The target is a TerB family tellurite resistance protein from Gammaproteobacteria.

Target sequence: MTRSHEISQVPSHVKMIMASISSYAKDGKYSVAELERIITIALEDGEVDADERRVLQTILEKASNVPFDDEVKPYITALSKLYL

Starting antibody Fv, with heavy (HC) and light (LC) chains each numbered sequentially: VH: EVQLVESGGGLVQPGGSLRLSCVASGFNFPYYQMNWVRQAPGKGLEWLSYIFTVGFLTYYADSVKGRFTISRDNAKNSMYLQMNSLRAEDTAVYYCVRSRVVYRNGEIAKMFESWGQGTLVTVSS VL: DIVMTQSPLSLPVTPGEPASISCRSSQSLLKNGLNFLDWYLQKPGQSPQLLIYLASNRESGVPDRFSGSGSGTDFTLKISRVEAEDVGVYYCMQSLNGFTFGQGTRLEIK

In silico complex, binder last:
Amino acid sequence: MTRSHEISQVPSHVKMIMASISSYAKDGKYSVAELERIITIALEDGEVDADERRVLQTILEKASNVPFDDEVKPYITALSKLYL
Amino acid sequence: EVQLVESGGGLVQPGGSLRLSCVASGFNFPYYQMNWVRQAPGKGLEWLSYIFTVGFLTYYADSVKGRFTISRDNAKNSMYLQMNSLRAEDTAVYYCVRSRVVYRNGEIAKMFESWGQGTLVTVSS
Amino acid sequence: DIVMTQSPLSLPVTPGEPASISCRSSQSLLKNGLNFLDWYLQKPGQSPQLLIYLASNRESGVPDRFSGSGSGTDFTLKISRVEAEDVGVYYCMQSLNGFTFGQGTRLEIK
Repeated sequence: MTRSHEISQVPSHVKMIMASISSYAKDGKYSVAELERIITIALEDGEVDADERRVLQTILEKASNVPFDDEVKPYITALSKLYL
Repeated sequence: EVQLVESGGGLVQPGGSLRLSCVASGFNFPYYQMNWVRQAPGKGLEWLSYIFTVGFLTYYADSVKGRFTISRDNAKNSMYLQMNSLRAEDTAVYYCVRSRVVYRNGEIAKMFESWGQGTLVTVSS
Repeated sequence: DIVMTQSPLSLPVTPGEPASISCRSSQSLLKNGLNFLDWYLQKPGQSPQLLIYLASNRESGVPDRFSGSGSGTDFTLKISRVEAEDVGVYYCMQSLNGFTFGQGTRLEIK
């Protein structure tokens, strides 16, 4: 059981998960704008820590399994190369 | 000790072209969204363009859309502004600007945290 | 298009006295409890610098004599005790839809 004052702050990787779920629930896939939003949250403090990297890897893997948006795929590749 | 150094300004005739450069140091440039902002002599500030971290996503003010192109080269820690079809009203000091992002209440807010010293572009016949 | 209007445009102040600058937007800048309004200072011969973000949050390194307040369409930057180093042009900027600066308020020592 986690101490309550430690739970009061939401880590960036949790914010990324929440944003990812909200985006997926709207239309079942990710747009470039939604990926931009998730990355922006990860980079809020100018760093990508291990938790954020792990969450980002999972999100980009899920996004790359949706084959229908030609714009998204090169974007996913560029993001993976830069941050992963 | 964030540093943003613009270059490439100068005198150009109307209808001409010019390419501005911004070299960044003191921070992890590929992790930051970047902007160009200009200020005509004796006038206020005007935001022109924004580029996302991977250079794929760009946005422009209506005043420059179609004439200016923002780009970046993350391997060189550099950002560029290609300016075509220049007009007298494009005469200004051009600033390279690093965004800071705050995520709060489910919203992303962007503000202009760090500014270069600027480079002067004069468009005159 | 969001229009940003500042007043006064020129503000002569005696050192040690307070100063107040108004910024009004043509549309509300309030969304989900946040006001998308920042304040910048451009000192003579210098590039602009961020003072206040999201209406009332002081940027790191900015003296606490600077404060921002307001909500929706009306915002105020206050300097509780003006110092000579505060001379310059103050700009508000909305960041809700794109980025639009006010026309600036020139603060001068009289």

All structures and effects on binding are computed estimates that have not been tested by experiment.

## Candidate 1: HC Y103D

HC Tyr103, in CDR-H3, lies against target Lys15 and Ile41 and hydrogen-bonds to Glu44 through the backbone. In silico, Y103D should leave affinity about the same. The aspartate keeps the Ile41 and Glu44 contacts and trades Lys15 for a salt bridge with target Arg37, which may offset the lost ring. The starting design remains the baseline.

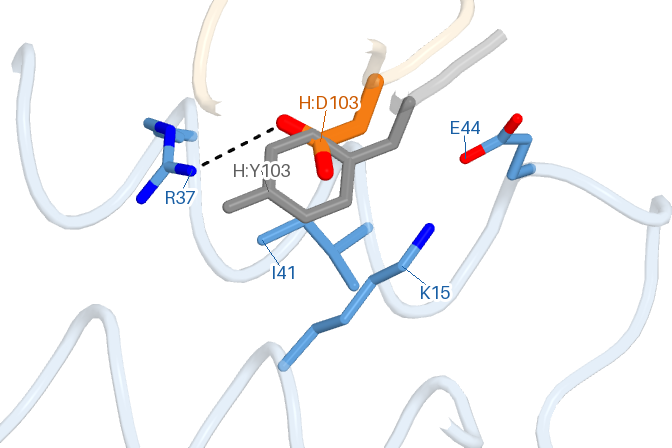
HC Y103D with target Lys15, Arg37, Ile41 and Glu44, showing the old side chain in gray, the new in orange and target residues in blue. Dashes in these pictures mark polar contacts in a single prediction; only those that persist from model to model count as bonds in the text.

## Candidate 2: HC T53P

HC Thr53, in CDR-H2, hydrogen-bonds to target Tyr83. The model predicts impaired binding for T53P and gives no reliable placement. Proline has no hydroxyl and restricts the backbone, and either property could account for the loss.

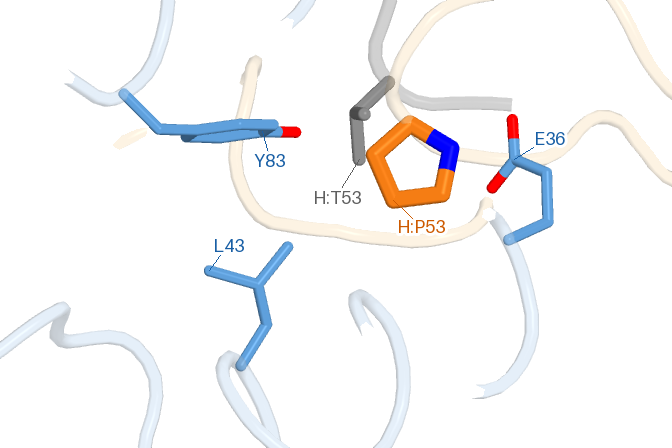
HC T53P with target Glu36, Leu43 and Tyr83.

## Candidate 3: HC Y31E and Y59A

HC Tyr31, in CDR-H1, rests against target Leu43, Glu47, Val48 and Tyr83, while HC Tyr59 only grazes Glu36. Much weaker binding is computed for Y31E with Y59A. The binding geometry is uncertain. A carboxylate seems ill suited to nonpolar residues and a neighboring glutamate, but the two effects cannot be separated.

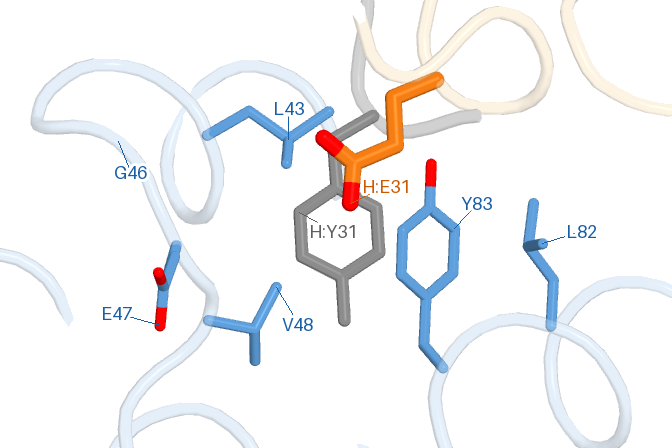
HC Y31E with target Leu43, Gly46, Glu47, Val48, Leu82 and Tyr83.

## Candidate 4: HC Y31E and T53Q

Y31E is now paired with T53Q, replacing two HC residues that meet target Tyr83. Our calculations indicate that the pair strongly disfavors complex formation. No dependable structure emerges. That both Glu31 candidates fare so poorly casts suspicion on the glutamate, although it is never tried alone.

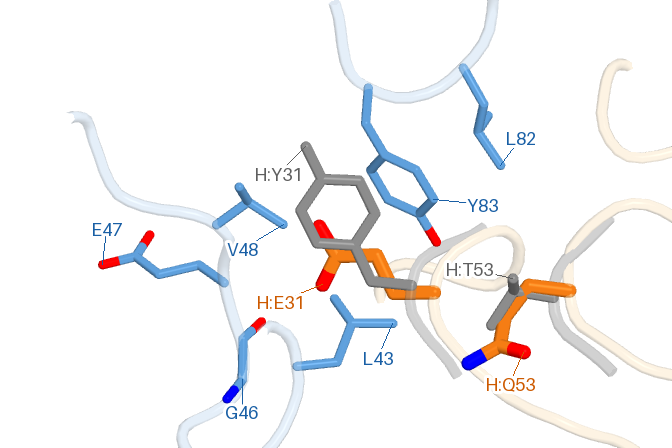
HC Y31E and T53Q with target Leu43, Gly46, Glu47, Val48, Leu82 and Tyr83.

## Candidate 5: HC S99V and LC L96Y

Neither HC Ser99, in CDR-H3, nor LC Leu96, in CDR-L3, touches the target consistently. In silico, S99V with L96Y should have little effect on affinity. The new side chains also make no lasting contact, which probably explains the result, though HC Pro30 loses its backbone hydrogen bond to target Tyr83. The baseline stands.

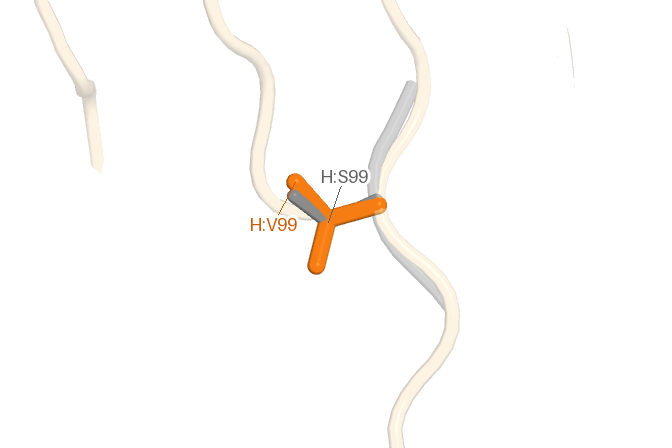
HC S99V, with no target residue near enough to draw.

## Candidate 6: HC V54Y

HC Val54, in CDR-H2, nestles against Tyr75, Ala78 and Leu79 on a target helix. Model output for V54Y points to impaired binding. The tyrosine cannot be placed with confidence, and its ring may be too large for a site that accommodates valine.

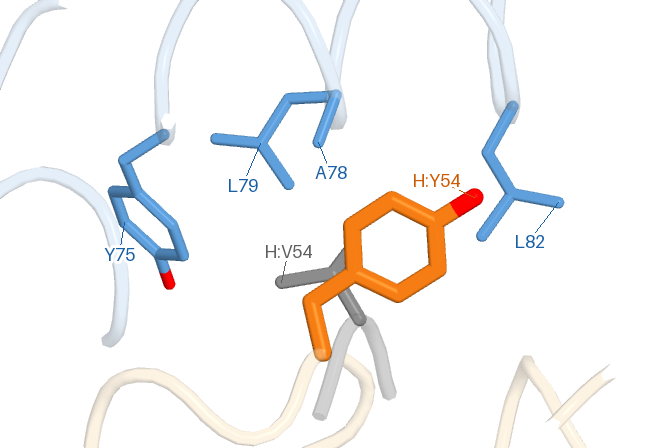
HC V54Y with target Tyr75, Ala78, Leu79 and Leu82.

## Candidate 7: HC Y103K

Y103K puts a lysine where HC Tyr103 meets target Lys15, Ile41 and Glu44. The computed result is weaker binding, with no trustworthy geometry. Repulsion from target Lys15 and Arg37 is a plausible cause, and would explain why aspartate is tolerated here while lysine is not.

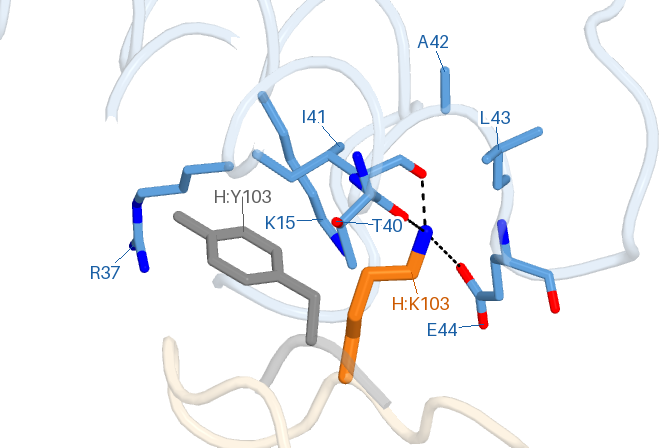
HC Y103K with target Lys15, Arg37, Ile41, Glu44 and their neighbors.

## Candidate 8: HC Y31H and V54N

These substitutions replace HC Tyr31, beside target Leu43 and Val48, and HC Val54, beside Tyr75, Ala78 and Leu79. Our calculations indicate that together they disfavor complex formation. The arrangement is unresolved. Both bring more polar groups to largely nonpolar surfaces, so either could be responsible.

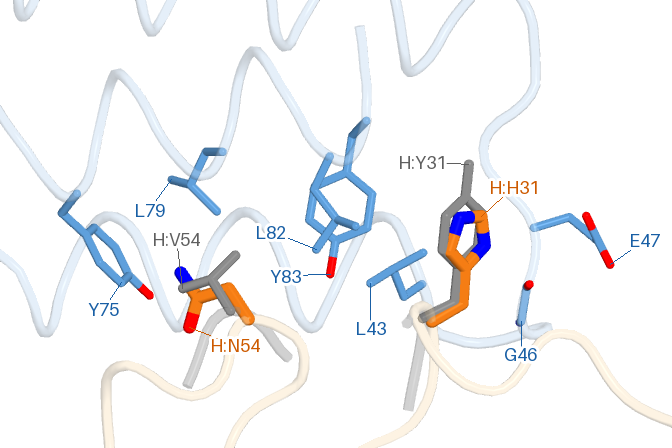
HC Y31H and V54N with target Leu43, Glu47, Tyr75, Leu79, Tyr83 and their neighbors.

## Candidate 9: HC V101I

HC Val101, in CDR-H3, touches target Thr40. In silico, V101I should raise affinity. Isoleucine keeps that contact and reaches Glu44, one helical turn along. Its extra carbon probably buries more surface, and the gain comes despite loss of the backbone hydrogen bond from HC Pro30 to target Tyr83. This candidate becomes the baseline.

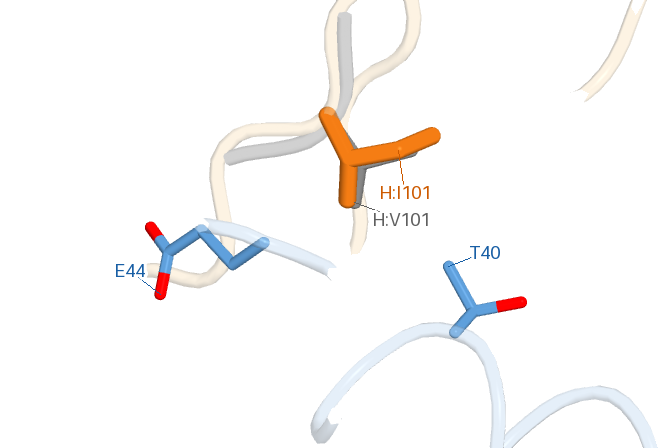
HC V101I with target Thr40 and Glu44.

## Candidate 10: HC Y31K

Y31K alone replaces the HC ring that spans target Leu43, Glu47, Val48 and Tyr83. The model predicts impaired binding. Lysine retains only Tyr83 and forms no salt bridge with Glu47. This suggests that the site depends on broad packing more than on complementary charge.

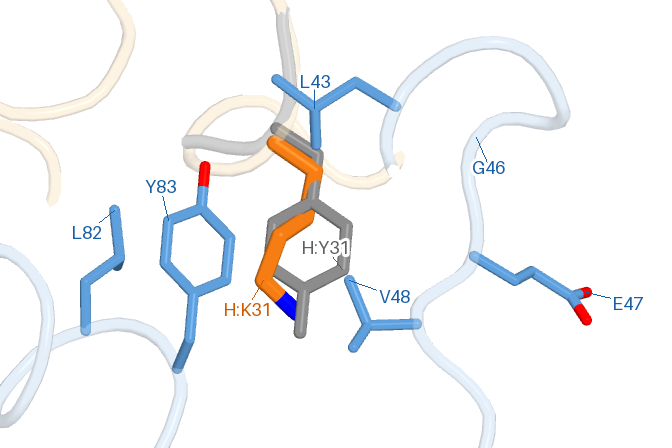
HC Y31K with target Leu43, Gly46, Glu47, Val48, Leu82 and Tyr83.

## Candidate 11: HC Y31W and F52I

Y31W enlarges the same HC ring, while F52I replaces a CDR-H2 phenylalanine lying against target Glu36, Ile39 and Tyr75. Weaker binding is computed for the pair. HC Trp31 keeps only target Tyr83, and HC Ile52 only Tyr75. Hydrogen bonds from HC Tyr50 to target Glu36 and from HC Tyr103 to target Arg37 also disappear. Hydrophobicity without the matching shape appears insufficient, though the blame cannot be divided.

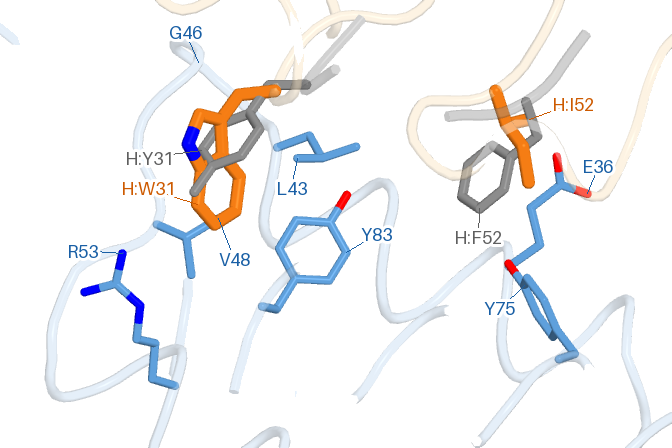
HC Y31W and F52I with target Glu36, Leu43, Val48, Tyr75, Tyr83 and their neighbors.

## Candidate 12: HC L57Y and I101V

HC Leu57, in CDR-H2, contacts target Val32, Glu36 and Tyr75, and HC Ile101 contacts Thr40 and Glu44. Our calculations indicate that L57Y with I101V strongly disfavors complex formation. No convincing placement is found. Returning to valine gives up the earlier gain, but the size of the drop suggests that the bulkier HC Tyr57 adds a penalty.

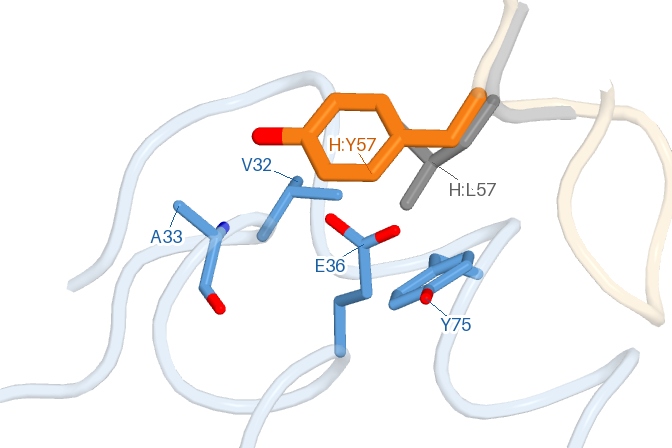
HC L57Y with target Val32, Ala33, Glu36 and Tyr75.

## Candidate 13: HC F52N and F56M

Both substitutions replace CDR-H2 rings: HC Phe52 lies against target Glu36, Ile39 and Tyr75, and HC Phe56 against Pro74, Tyr75 and Ala78. In silico, the pair should raise affinity greatly. HC Asn52 hydrogen-bonds to target Glu36, and HC Met56 keeps Pro74 and Tyr75. HC Gln33 also gains a hydrogen bond to Glu36 and HC Tyr31 reaches target Leu82, while HC Tyr50 and Tyr103 lose their bonds to Glu36 and Arg37, respectively.

An amide plausibly suits the Glu36 carboxylate better than a phenyl ring does, and flexible methionine may let the loop settle. Neither substitution is isolated, so the credit belongs to the pair. Both join HC Ile101 in the new baseline.

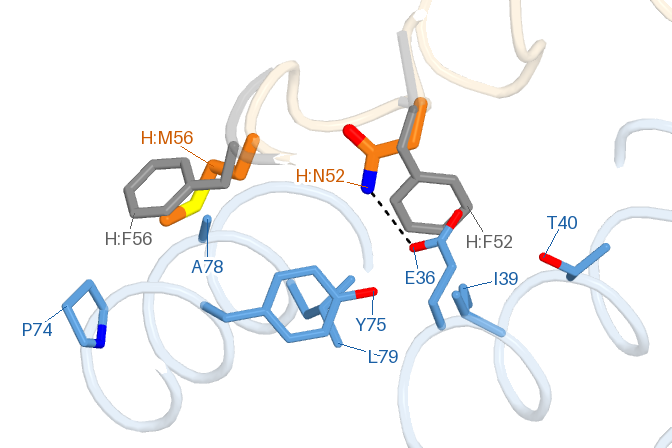
HC F52N and F56M with target Glu36, Ile39, Pro74, Tyr75, Ala78 and their neighbors.

## Candidate 14: HC N52F and T53P

HC Asn52 and Thr53 hydrogen-bond to target Glu36 and Tyr83, respectively. Model output for N52F with T53P points to severely impaired binding. Both bonds vanish, leaving the phenylalanine against Glu36 and the proline against target Leu43. The recent gains at HC Gln33 and Tyr31 are also lost, and new contacts from HC Pro30, Leu57 and Tyr59 apparently fail to compensate. Because T53P is unfavorable alone, this does not establish the worth of Asn52.

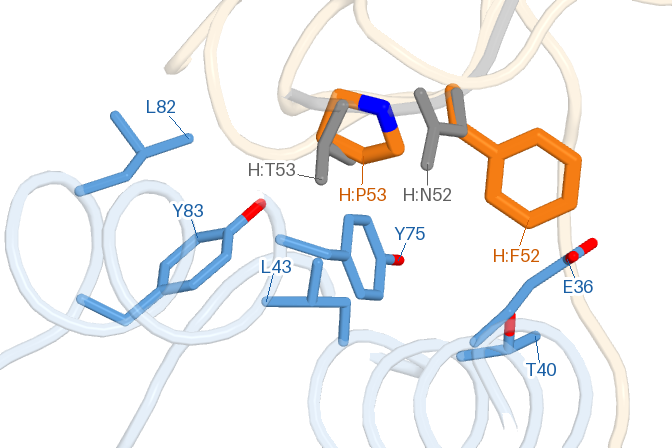
HC N52F and T53P with target Glu36, Thr40, Leu43, Tyr75, Leu82 and Tyr83.

## Candidate 15: HC I101Q

In the current baseline, HC Ile101 covers target Thr40, Leu43 and Glu44. Weaker binding is computed for I101Q. Glutamine touches only Thr40, suggesting that isoleucine's advantage comes from branched, nonpolar bulk and that length alone is not enough.

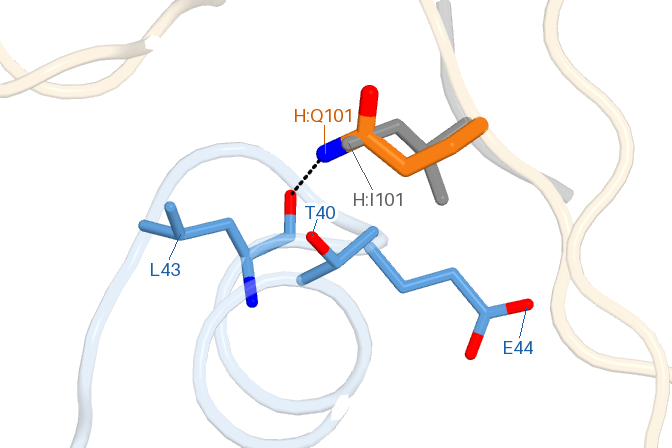
HC I101Q with target Thr40, Leu43 and Glu44.

## Candidate 16: HC I101P and Y103W

These substitutions replace HC Ile101, on target Thr40, Leu43 and Glu44, and HC Tyr103, on Lys15, Ile41 and Glu44. Our calculations indicate that the pair disfavors complex formation. Tryptophan preserves the tyrosine's contacts and HC Tyr50 regains its bond to target Glu36, but proline misses Leu43. Reduced packing or altered loop geometry could explain the loss, although neither substitution is tested separately.

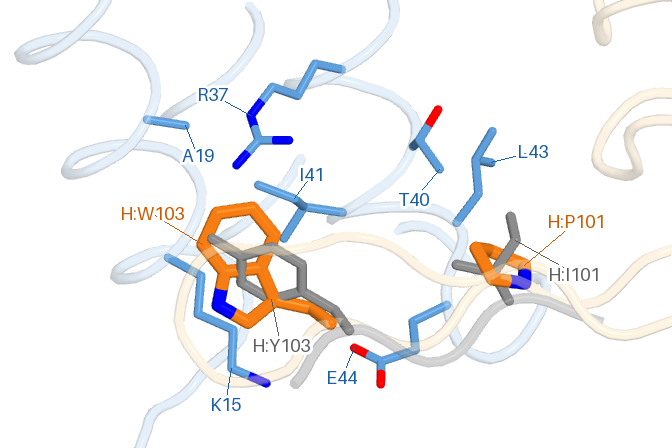
HC I101P and Y103W with target Lys15, Thr40, Ile41, Leu43, Glu44 and their neighbors.

## Candidate 17: HC Y32F and Y50K

HC Tyr32, in CDR-H1, touches Gly46 in a target loop, and HC Tyr50 now only brushes Glu36. In silico, Y32F with Y50K should leave affinity essentially unchanged. Phenylalanine keeps Gly46, lysine finds no lasting partner, and HC Tyr103 regains its hydrogen bond to target Arg37. Neither replaced tyrosine's hydroxyl seems important here, and the baseline is retained.

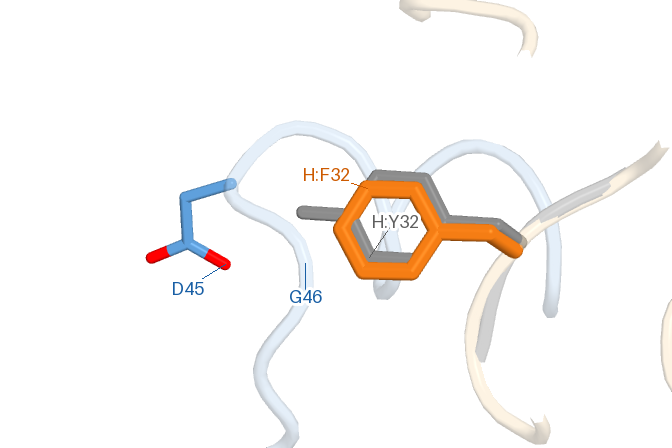
HC Y32F with target Asp45 and Gly46.

## Candidate 18: HC Y32G

Y32G removes the HC side chain that touches target Gly46. The model predicts largely unaltered binding. Both this position and HC Tyr31 lose contact with Gly46, which implies that it contributes little. The baseline is unchanged.

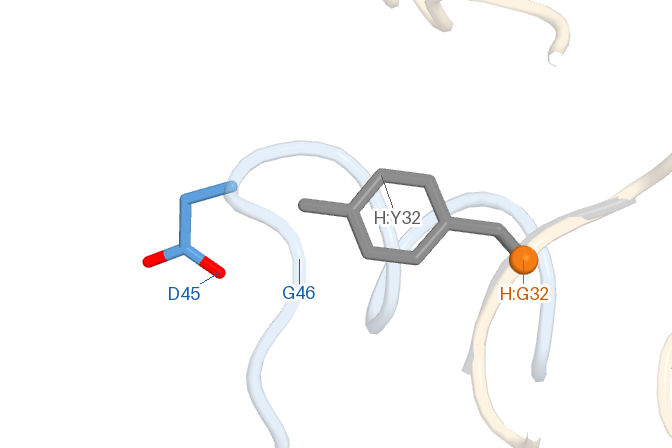
HC Y32G with target Asp45 and Gly46.

## What the predictions favor

The best design is candidate 13, which carries HC F52N, F56M and V101I. It is predicted to bind far better than the starting design, and its interface is modeled with moderate confidence.

Its sequence: VH: EVQLVESGGGLVQPGGSLRLSCVASGFNFPYYQMNWVRQAPGKGLEWLSYINTVGMLTYYADSVKGRFTISRDNAKNSMYLQMNSLRAEDTAVYYCVRSRIVYRNGEIAKMFESWGQGTLVTVSS VL: DIVMTQSPLSLPVTPGEPASISCRSSQSLLKNGLNFLDWYLQKPGQSPQLLIYLASNRESGVPDRFSGSGSGTDFTLKISRVEAEDVGVYYCMQSLNGFTFGQGTRLEIK

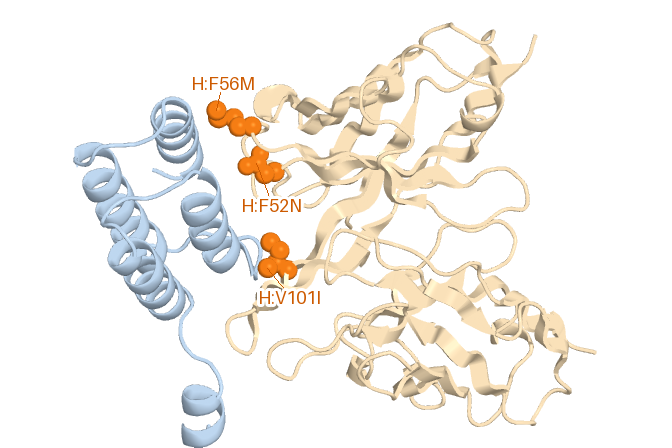
The whole complex, with the target in pale blue, the binder in pale orange and side chains that differ from the start as orange spheres.

The modeled interface is carried by the HC loops. The predictions favor tyrosine at HC 31, across target Leu43, Val48, Leu82 and Tyr83, and isoleucine at HC 101, against Thr40, Leu43 and Glu44. Around target Glu36 they favor neutral hydrogen-bond donors, HC Gln33 and Asn52, with the latter supported only in combination with HC Met56 on target Pro74 and Tyr75. They also favor keeping HC Thr53 bonded to target Tyr83, compact HC Val54 against Tyr75, Ala78 and Leu79, and probably HC Leu57 beside Val32.

HC 103 accepts tyrosine or aspartate near target Lys15 and Arg37, and HC 32 tolerates even glycine. HC Gly106 and Ile108 also contact target Arg37, but are never varied.

The clearest changes to avoid, each predicted to weaken binding on its own, are lysine at HC 31 or 103, proline at HC 53, tyrosine at HC 54 and glutamine at HC 101. Glutamate at HC 31 and tyrosine at HC 57 are also suspect, on the evidence of paired substitutions.